The starting design is an antibody Fv directed at an HTH cro/C1-type domain-containing protein from Clostridia.

Target sequence: MKNRIAEYRKKAGMSQDQLSKKIGISRPYLSDIERGIKIPGAIIVKKICNILKTNFEALFFTEDVHYSEHILLKTAGRER

Starting design: VH: QVQLQQSGTELKKPGASVKISCKATGYTFTNVAFEWIKQRPGHGLEWIGEIFLKDGKTNYNENFKGKATFTANTSSNTVYMQLSSLTSEDSAVYYCARLDIIDDSNYWGQGTLVTVSA VL: DIVMTQSQKFMSTSVGDRVSVTCKASQNVFIFLAWYQEKPGQSPKTLIYSTSTRHSGVPDRFTGSASGTDFTLTITNVQSEDLAEYFCQQRLELPYTFGGGTKLEIK

Here is the predicted structure of the unmutated complex.
Amino acid sequence: MKNRIAEYRKKAGMSQDQLSKKIGISRPYLSDIERGIKIPGAIIVKKICNILKTNFEALFFTEDVHYSEHILLKTAGRER
Amino acid sequence: QVQLQQSGTELKKPGASVKISCKATGYTFTNVAFEWIKQRPGHGLEWIGEIFLKDGKTNYNENFKGKATFTANTSSNTVYMQLSSLTSEDSAVYYCARLDIIDDSNYWGQGTLVTVSA
Amino acid sequence: DIVMTQSQKFMSTSVGDRVSVTCKASQNVFIFLAWYQEKPGQSPKTLIYSTSTRHSGVPDRFTGSASGTDFTLTITNVQSEDLAEYFCQQRLELPYTFGGGTKLEIK
């Protein structure tokens, strides 16, 4: 699952070790999330958004296609 | 392997209270929440609320605020739900579930039947 | 509260068929949706969480997918033991609401 977590983390001046400690997960697991290998739970995503001062759409709506024709990118989750 | 064992069937009179237990066996991490779910025939499934094992924080569905109260005994990996001021509307099967807050996976208990009748 | 709608209350199919159970969220829940299976006389079991992740031990003939706020549980090569009621649940916002359920009958 592609995302911009590493981008936002680096803009906030944080290492993976620092962010993973703030979330309460292992650094290897955060690395897997940033690389799109692991899918985080809702509570973990909310923590990431809070720490990095962003939202789900900013972190995860970078994908063009999921199962054929996924069109994304609207504000505040109103997009269809 | 995680298993959840709930306390047995309860028969109660209107106005009484009941306390249901849910014990995790095998293994339990502290990064979990225990959830409670009500099931009545014809009314589907209702999420009652949750308790976080690590710090004891609770969240209640507004519809169950004042009805349900959660507590935990972390040393025994056991959580409890108390239902107060029972009415016939509280007759249901009550499930506990254990949520892994890291990945959102969960496991369900076997359910506890509560019957409230005059 | 987010309303989860399973418009089909009952579905009927045959062994070997492909069937799709649908669930619609009243607002965006992103990927935070689970599917549960309740067989007669048994407690619910988690089939799928995070829209498409199969729970441990769930056969790969169960798949989850989404398009916007429309979520689908697809069962291929349906087996007699798939006789159950299927529920969706959103896991984004409190209270974590369930769909009304879909009873799958096997001919």

All structures and outcomes here are computed predictions, untested by experiment. Numbering is sequential along each chain. Binder residues carry HC (heavy chain) or LC (light chain), and unprefixed residues belong to the target.

The Fv sits where a target loop enters a helix at Gly41 and Ala42. HC Phe52 in CDR-H2 and HC Ile101 in CDR-H3 lean on Ile43. HC Ile102 meets Tyr29 and Ile44 and forms a backbone hydrogen bond with Gly41, while HC Asp104 lies against Gly41 and hydrogen-bonds to the Ala42 backbone.

In CDR-L1, LC Phe30 covers Phe56, Glu57 and Phe61, LC Ile31 touches Met1, and LC Phe32 rests against Gly41, Ala42, Val45 and Phe56. In CDR-L3, the LC Leu92 backbone hydrogen-bonds to Lys46. Each mutant is built on and compared with the incumbent, the best design so far.

Q: Are LC F30H and LC E93D together predicted to hurt binding?

A: No, they are predicted to help, and this mutant becomes the incumbent. LC Glu93 in CDR-L3 has no lasting contact, whereas the shorter aspartate forms a salt bridge with Lys46. LC His30 keeps Phe56 but gives up Glu57 and Phe61. The new charge pair may outweigh the lost packing, although the binder also repositions and neither substitution is tested alone.

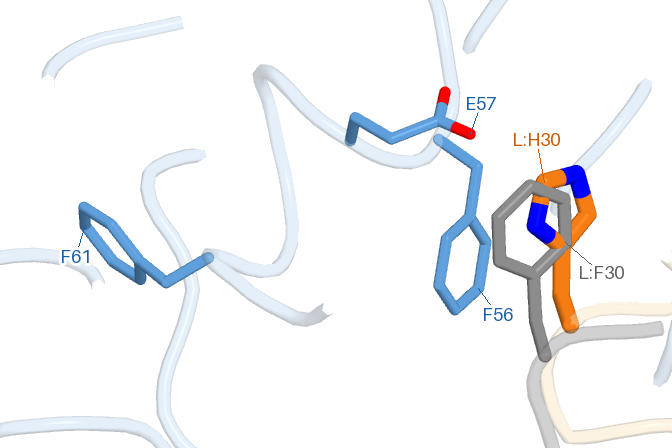
LC F30H beside target Phe56, Glu57 and Phe61, with the old side chain gray, the new one orange and target residues blue. Only one of the repeated predictions is pictured each time, with dashes for its possible hydrogen bonds; a bond that most other predictions lack is treated as absent in the text.

Q: Do HC I102D and HC D103N help or harm predicted binding?

A: They help, and both are carried forward. Like the isoleucine, HC Asp102 lies against Tyr29 and keeps the backbone bond with Gly41, but it adds a hydrogen bond to Tyr29 involving backbone. HC Asn103 brushes Tyr29 and Pro40 as well as the aspartate's Ile39 and Gly41. The extra bond may anchor CDR-H3, though the credit cannot be divided.

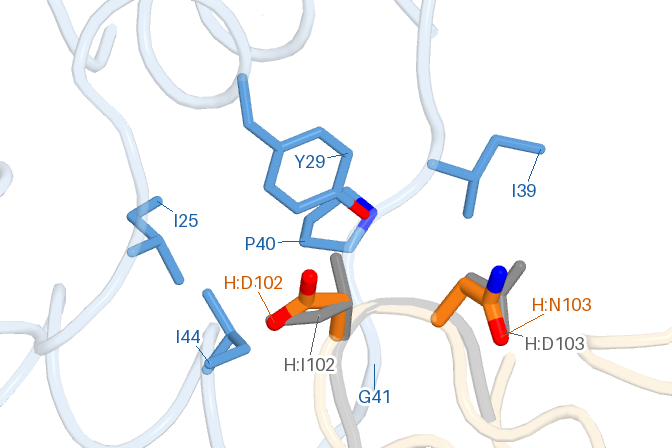
HC I102D and HC D103N near target Tyr29, Ile39, Pro40 and Gly41.

Q: Would you expect HC N31R with LC F32L to destabilise the complex?

A: Yes, it is predicted to be much less stable. No reliable placement emerges, so the new contacts are unknown. HC Asn31 in CDR-H1 only grazes Gly24, while LC Phe32 spans the patch from Gly41 and Ala42 to Val45 and Phe56. Losing that ring seems the likelier cause.

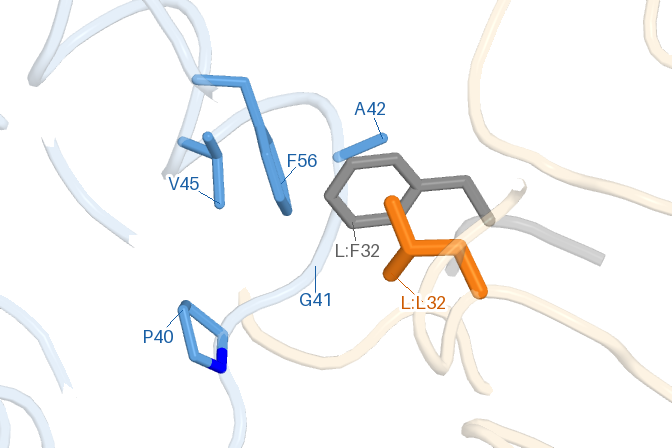
LC F32L with target Gly41, Ala42, Val45 and Phe56.

Q: Will HC N103P and LC F32W strengthen the modelled engagement?

A: No, it becomes far weaker, again without a trustworthy arrangement. Tryptophan is aromatic but may be too bulky for the space LC Phe32 fills. Proline could also distort CDR-H3 between the hydrogen-bonding HC Asp102 and HC Asp104.

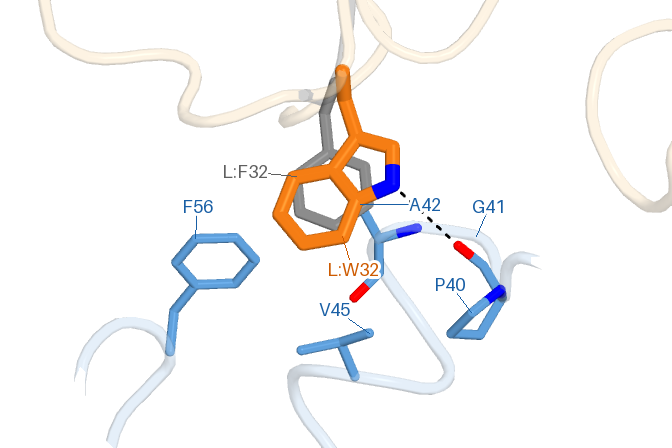
LC F32W with target Gly41, Ala42, Val45 and Phe56.

Q: Is predicted binding lower or higher after HC I101V and LC I31T?

A: Much lower. In the incumbent, HC Ile101 reaches both Ile43 and Ile44, but valine, a carbon shorter, reaches only Ile43. LC Thr31 still meets Met1, with a smaller, more polar side chain. Reduced hydrophobic contact at either site may be responsible.

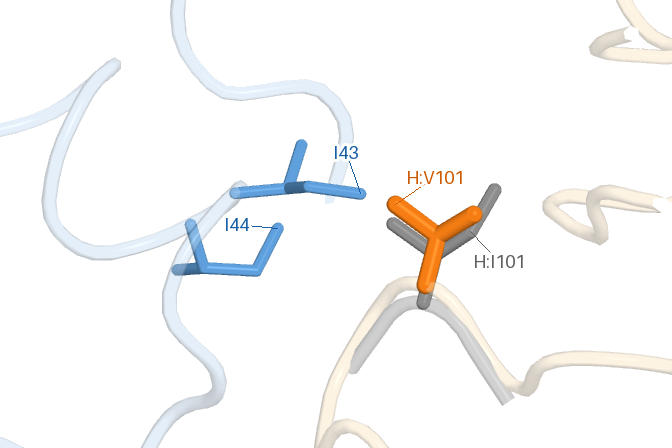
HC I101V next to target Ile43 and Ile44.

Q: Would HC N103G and LC N28R tighten or loosen the predicted grip?

A: They loosen it greatly. In CDR-L1, LC Arg28 turns the asparagine's faint contact with Glu57 into a salt bridge. However, HC Gly103 grazes only Tyr29, and its neighbours lose their hold: HC Ile101 on Ile43, HC Asp102 on the Gly41 backbone and HC Asp104 on the Ala42 backbone. Glycine may make CDR-H3 too flexible, a cost the salt bridge apparently cannot repay.

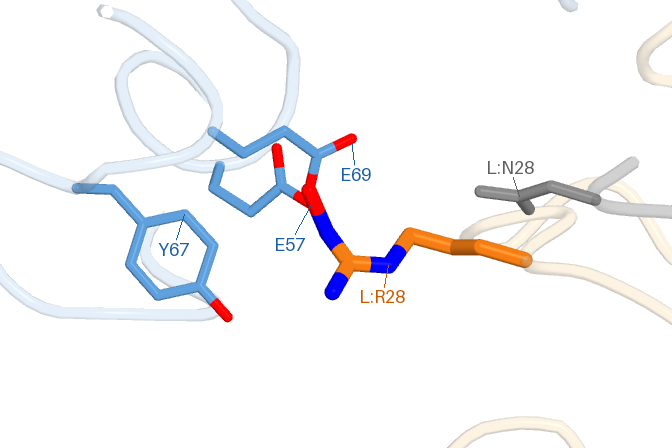
LC N28R near target Glu57, Tyr67 and Glu69.

Q: Does HC K54P hurt binding in the prediction?

A: Yes, severely. Neither lysine nor proline at this CDR-H2 position makes lasting contact with the target, so contacts offer no explanation. Proline might reshape the loop that carries HC Phe52.

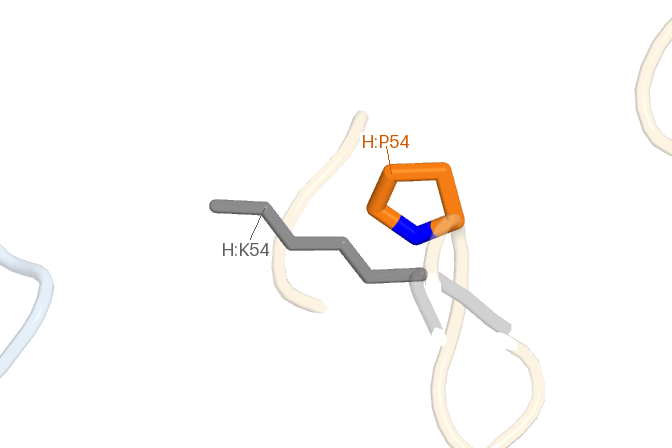
HC K54P, with no target residue near enough to draw.

Q: Are LC I31A and LC L92W expected to help or harm binding?

A: They are expected to harm it. LC Trp92 keeps the leucine's backbone bond to Lys46 and adds packing against Ala42, Val45, Lys46 and Phe56. LC Ala31, though, only skims Met1, which the isoleucine lies against. That loss may outweigh the added surface, or the tryptophan may itself fit poorly.

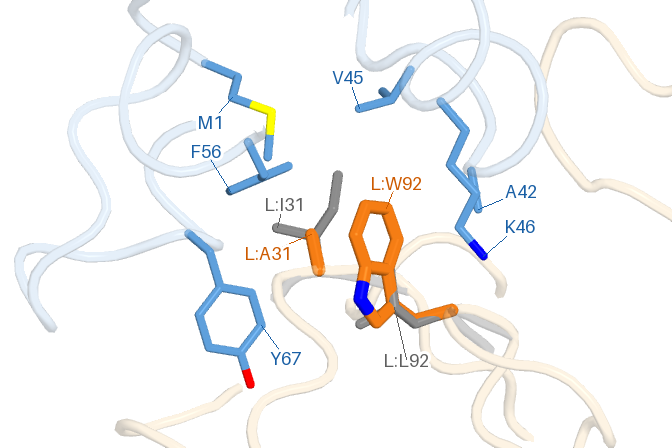
LC L92W and LC I31A near target Met1, Ala42, Val45, Lys46 and Phe56, with the old binder superposed on the new pose.

Q: Would you expect HC N103V with LC L92Q to destabilise the complex?

A: Yes, predicted stability falls. HC Val103 keeps the asparagine's light contacts except Pro40, and LC Gln92 retains the backbone bond to Lys46. HC Asp104 even gains packing against Ala42, and LC His30 a hydrogen bond to Glu57. The contacts leave this decline unexplained.

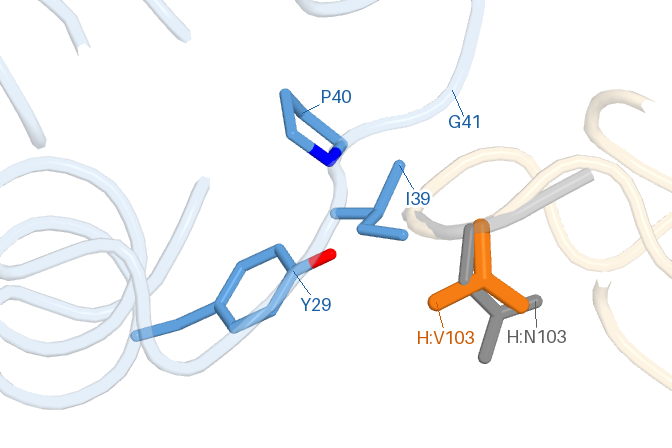
HC N103V near target Tyr29, Ile39, Pro40 and Gly41.

Q: Will LC I31Y let the modelled binder engage more strongly?

A: Yes, more strongly in the model, and this mutant becomes the incumbent. Where isoleucine meets only Met1, tyrosine also reaches Ile39 and Phe56 and hydrogen-bonds to the Pro40 backbone. The gain belongs to this substitution alone, probably because the ring covers hydrophobic surface while the hydroxyl finds a backbone carbonyl.

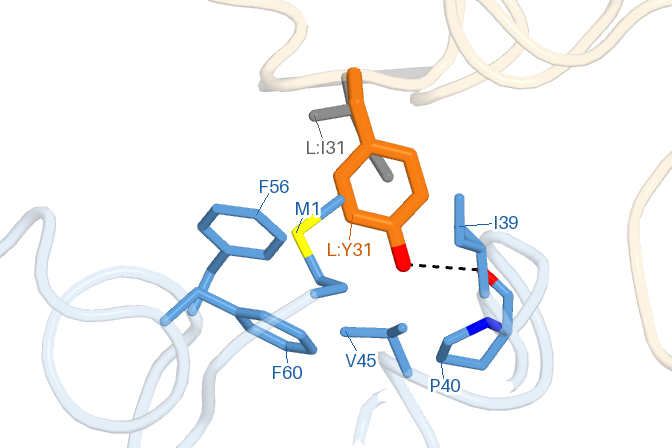
LC I31Y among target Met1, Ile39, Pro40, Phe56 and Phe60.

Q: Is predicted binding lower or higher after HC D104E and LC F32V?

A: Far lower, with no dependable binding geometry. Both original residues contact Gly41 and Ala42. The longer glutamate may misplace the group that bonds to the Ala42 backbone, and valine is probably too small to cover the phenylalanine's patch.

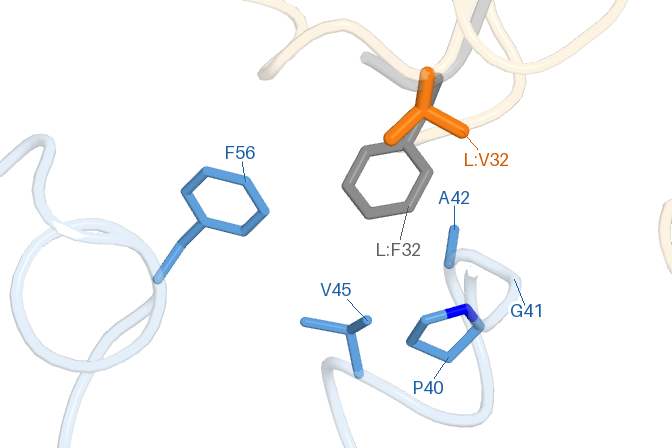
LC F32V near target Gly41, Ala42, Val45 and Phe56, with the mutant superposed on the earlier design's pose.

Q: Would HC D104T tighten or loosen the computed grip?

A: It loosens it sharply. Threonine lies against Pro40 and Gly41 but lacks the aspartate's hydrogen bond to the Ala42 backbone. The binder moves, HC Ile101 leaves Ile43, and HC Asp102 loses its backbone bond with Gly41. Exposed backbone NH groups at the start of a helix suit a carboxylate, so HC Asp104 probably holds CDR-H3 in register there.

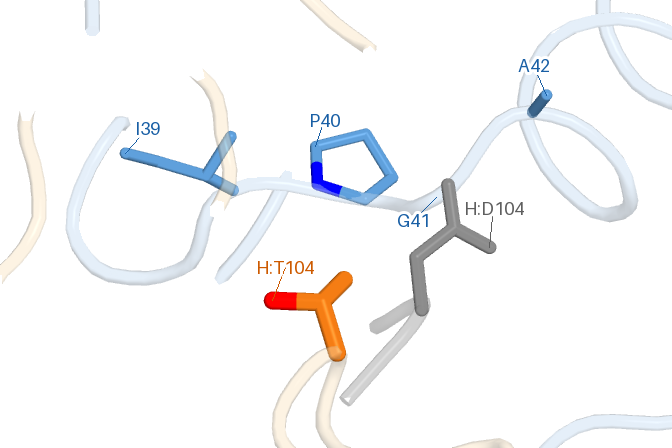
HC D104T beside target Ile39, Pro40, Gly41 and Ala42.

Q: Are HC N31A and LC T53D predicted to hurt binding?

A: Yes, predicted binding suffers badly. HC Ala31 loses the asparagine's glancing contact with Gly24, LC Asp53 in CDR-L2 brushes Ile39 as threonine does, and the binder settles differently. Charge beside hydrophobic Ile39 may be unfavourable, but these small contact changes explain little.

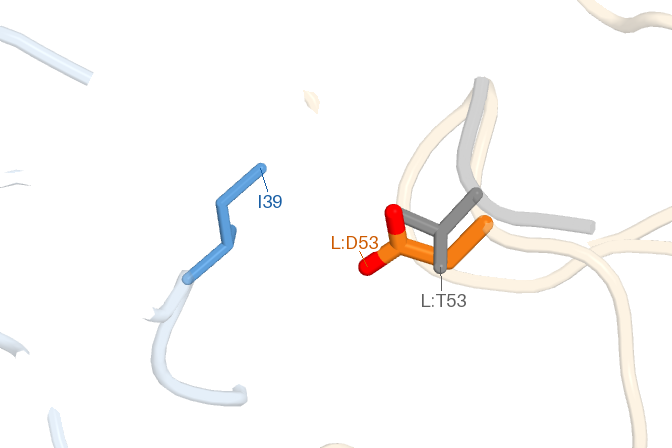
LC T53D near target Ile39.

Q: Do LC Y31F and LC L92I help or harm predicted binding?

A: They harm it. LC Phe31 keeps Met1, Ile39 and Phe56 and adds Phe60, but has no hydroxyl to bond with the Pro40 backbone. LC Ile92 preserves the backbone bond to Lys46. The missing hydroxyl is a plausible cause, though isoleucine may contribute.

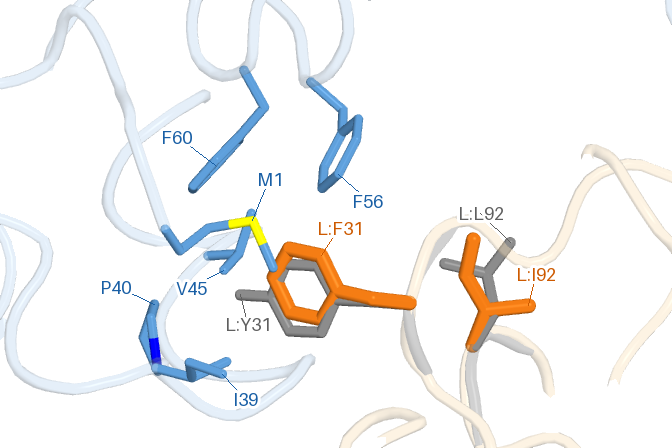
LC Y31F and LC L92I, with target Met1, Ile39, Pro40, Phe56 and Phe60 drawn and the old binder superposed on the new pose.

Q: Would you expect HC D55N to destabilise the complex?

A: No, predicted stability stays about the same, and the incumbent remains. Neither residue at this CDR-H2 position holds a target contact, and their similar shapes probably leave the loop undisturbed.

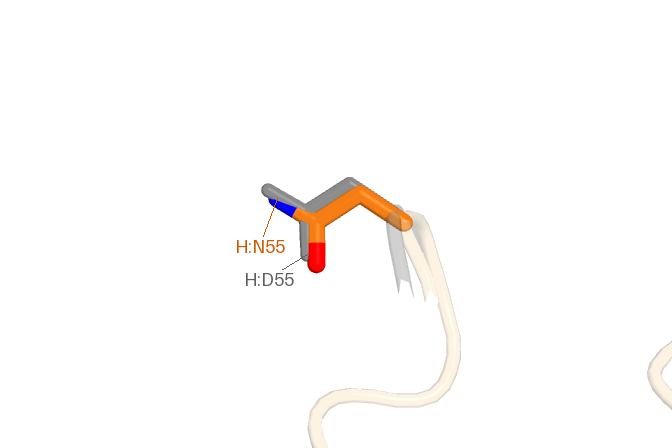
HC D55N, with no target residue close enough to show.

Q: Will LC S50R and LC Y96F strengthen the modelled engagement?

A: No, it weakens greatly. In CDR-L2, LC Arg50 lies against Ile39 and hydrogen-bonds to its backbone, where serine only grazes it. In CDR-L3, LC Phe96 loses the tyrosine's faint contact with Ile43. The binder also changes position, so the bulky arginine may gain its contacts at the expense of the overall fit, though neither substitution is isolated.

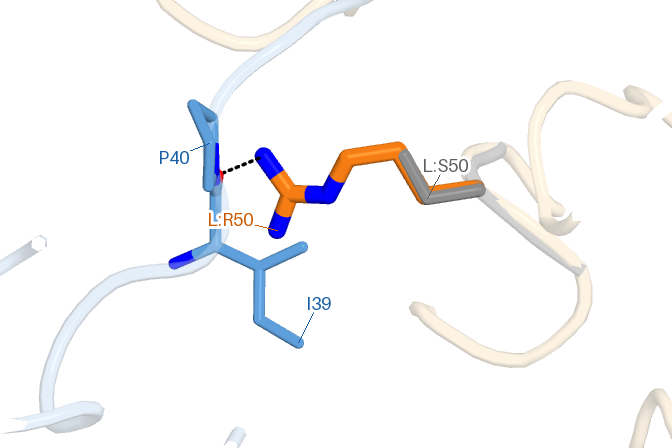
LC S50R beside target Ile39 and Pro40, with the old binder superposed on the new pose.

Q: Is predicted binding lower or higher after LC Y31V and LC F32I?

A: Much lower, and the binder cannot be placed reliably. Both rings bordering Phe56 are gone, along with the hydroxyl that can reach Pro40. Short, branched side chains probably cannot cover the same surface.

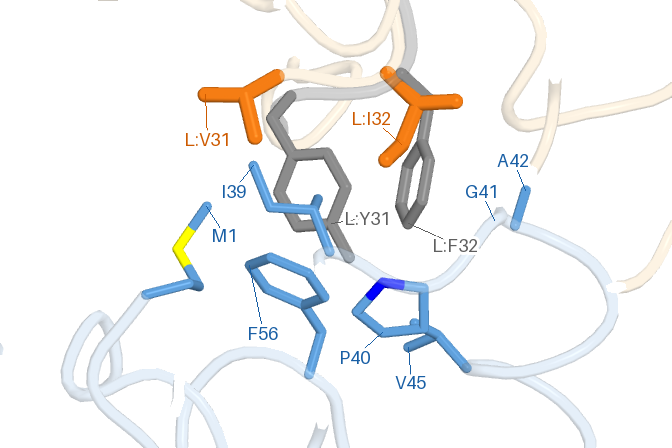
LC F32I and LC Y31V near target Met1, Pro40, Val45 and Phe56, with the mutant superposed on the earlier design's pose.

The best design overall carries LC F30H, LC E93D, HC I102D, HC D103N and LC I31Y. It is predicted to bind far better than the start, and its interface is modelled with confidence.

Final design: VH: QVQLQQSGTELKKPGASVKISCKATGYTFTNVAFEWIKQRPGHGLEWIGEIFLKDGKTNYNENFKGKATFTANTSSNTVYMQLSSLTSEDSAVYYCARLDIDNDSNYWGQGTLVTVSA VL: DIVMTQSQKFMSTSVGDRVSVTCKASQNVHYFLAWYQEKPGQSPKTLIYSTSTRHSGVPDRFTGSASGTDFTLTITNVQSEDLAEYFCQQRLDLPYTFGGGTKLEIK

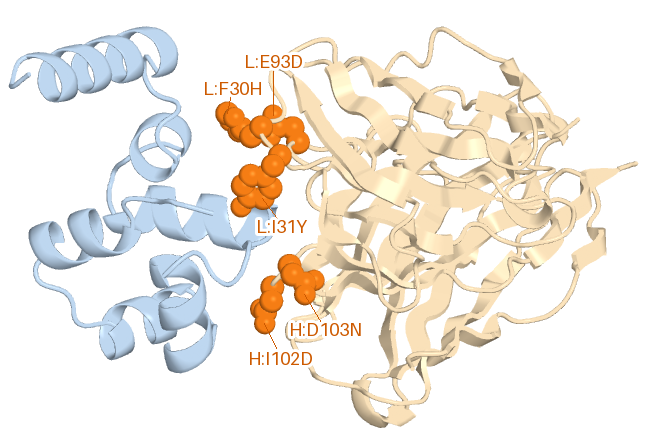
The whole final complex, with the target pale blue, the binder pale orange and side chains that differ from the start as orange spheres.

For this target, the predictions favor hydrogen bonds to the backbone from Pro40 to Ala42, surrounded by hydrophobic packing. The clearest preferences are aspartate at HC 104 for the Ala42 backbone and tyrosine at LC 31 for Met1, Ile39, Phe56 and the Pro40 backbone. They also favor phenylalanine at LC 32 against Gly41, Ala42, Val45 and Phe56: every mutant replacing it lacks a reliable placement, although each carries a second substitution.

Around this core, the favored design uses hydrophobic HC Phe52 and HC Ile101 against Ile43, HC Asp102 at Tyr29 and Gly41 with HC Asn103 alongside, and LC His30 against Phe56. Lys46 is held by the LC Leu92 backbone and the acidic LC Asp93.

The predictions disfavor proline at HC 54 and, on evidence from paired substitutions, smaller residues at HC 101 or LC 31, glycine, proline or valine at HC 103, and the replacements tried for LC Leu92. They also caution against valuing a new contact, such as an arginine's salt bridge, when it comes with the loss of CDR-H3's bonds to Gly41 and Ala42.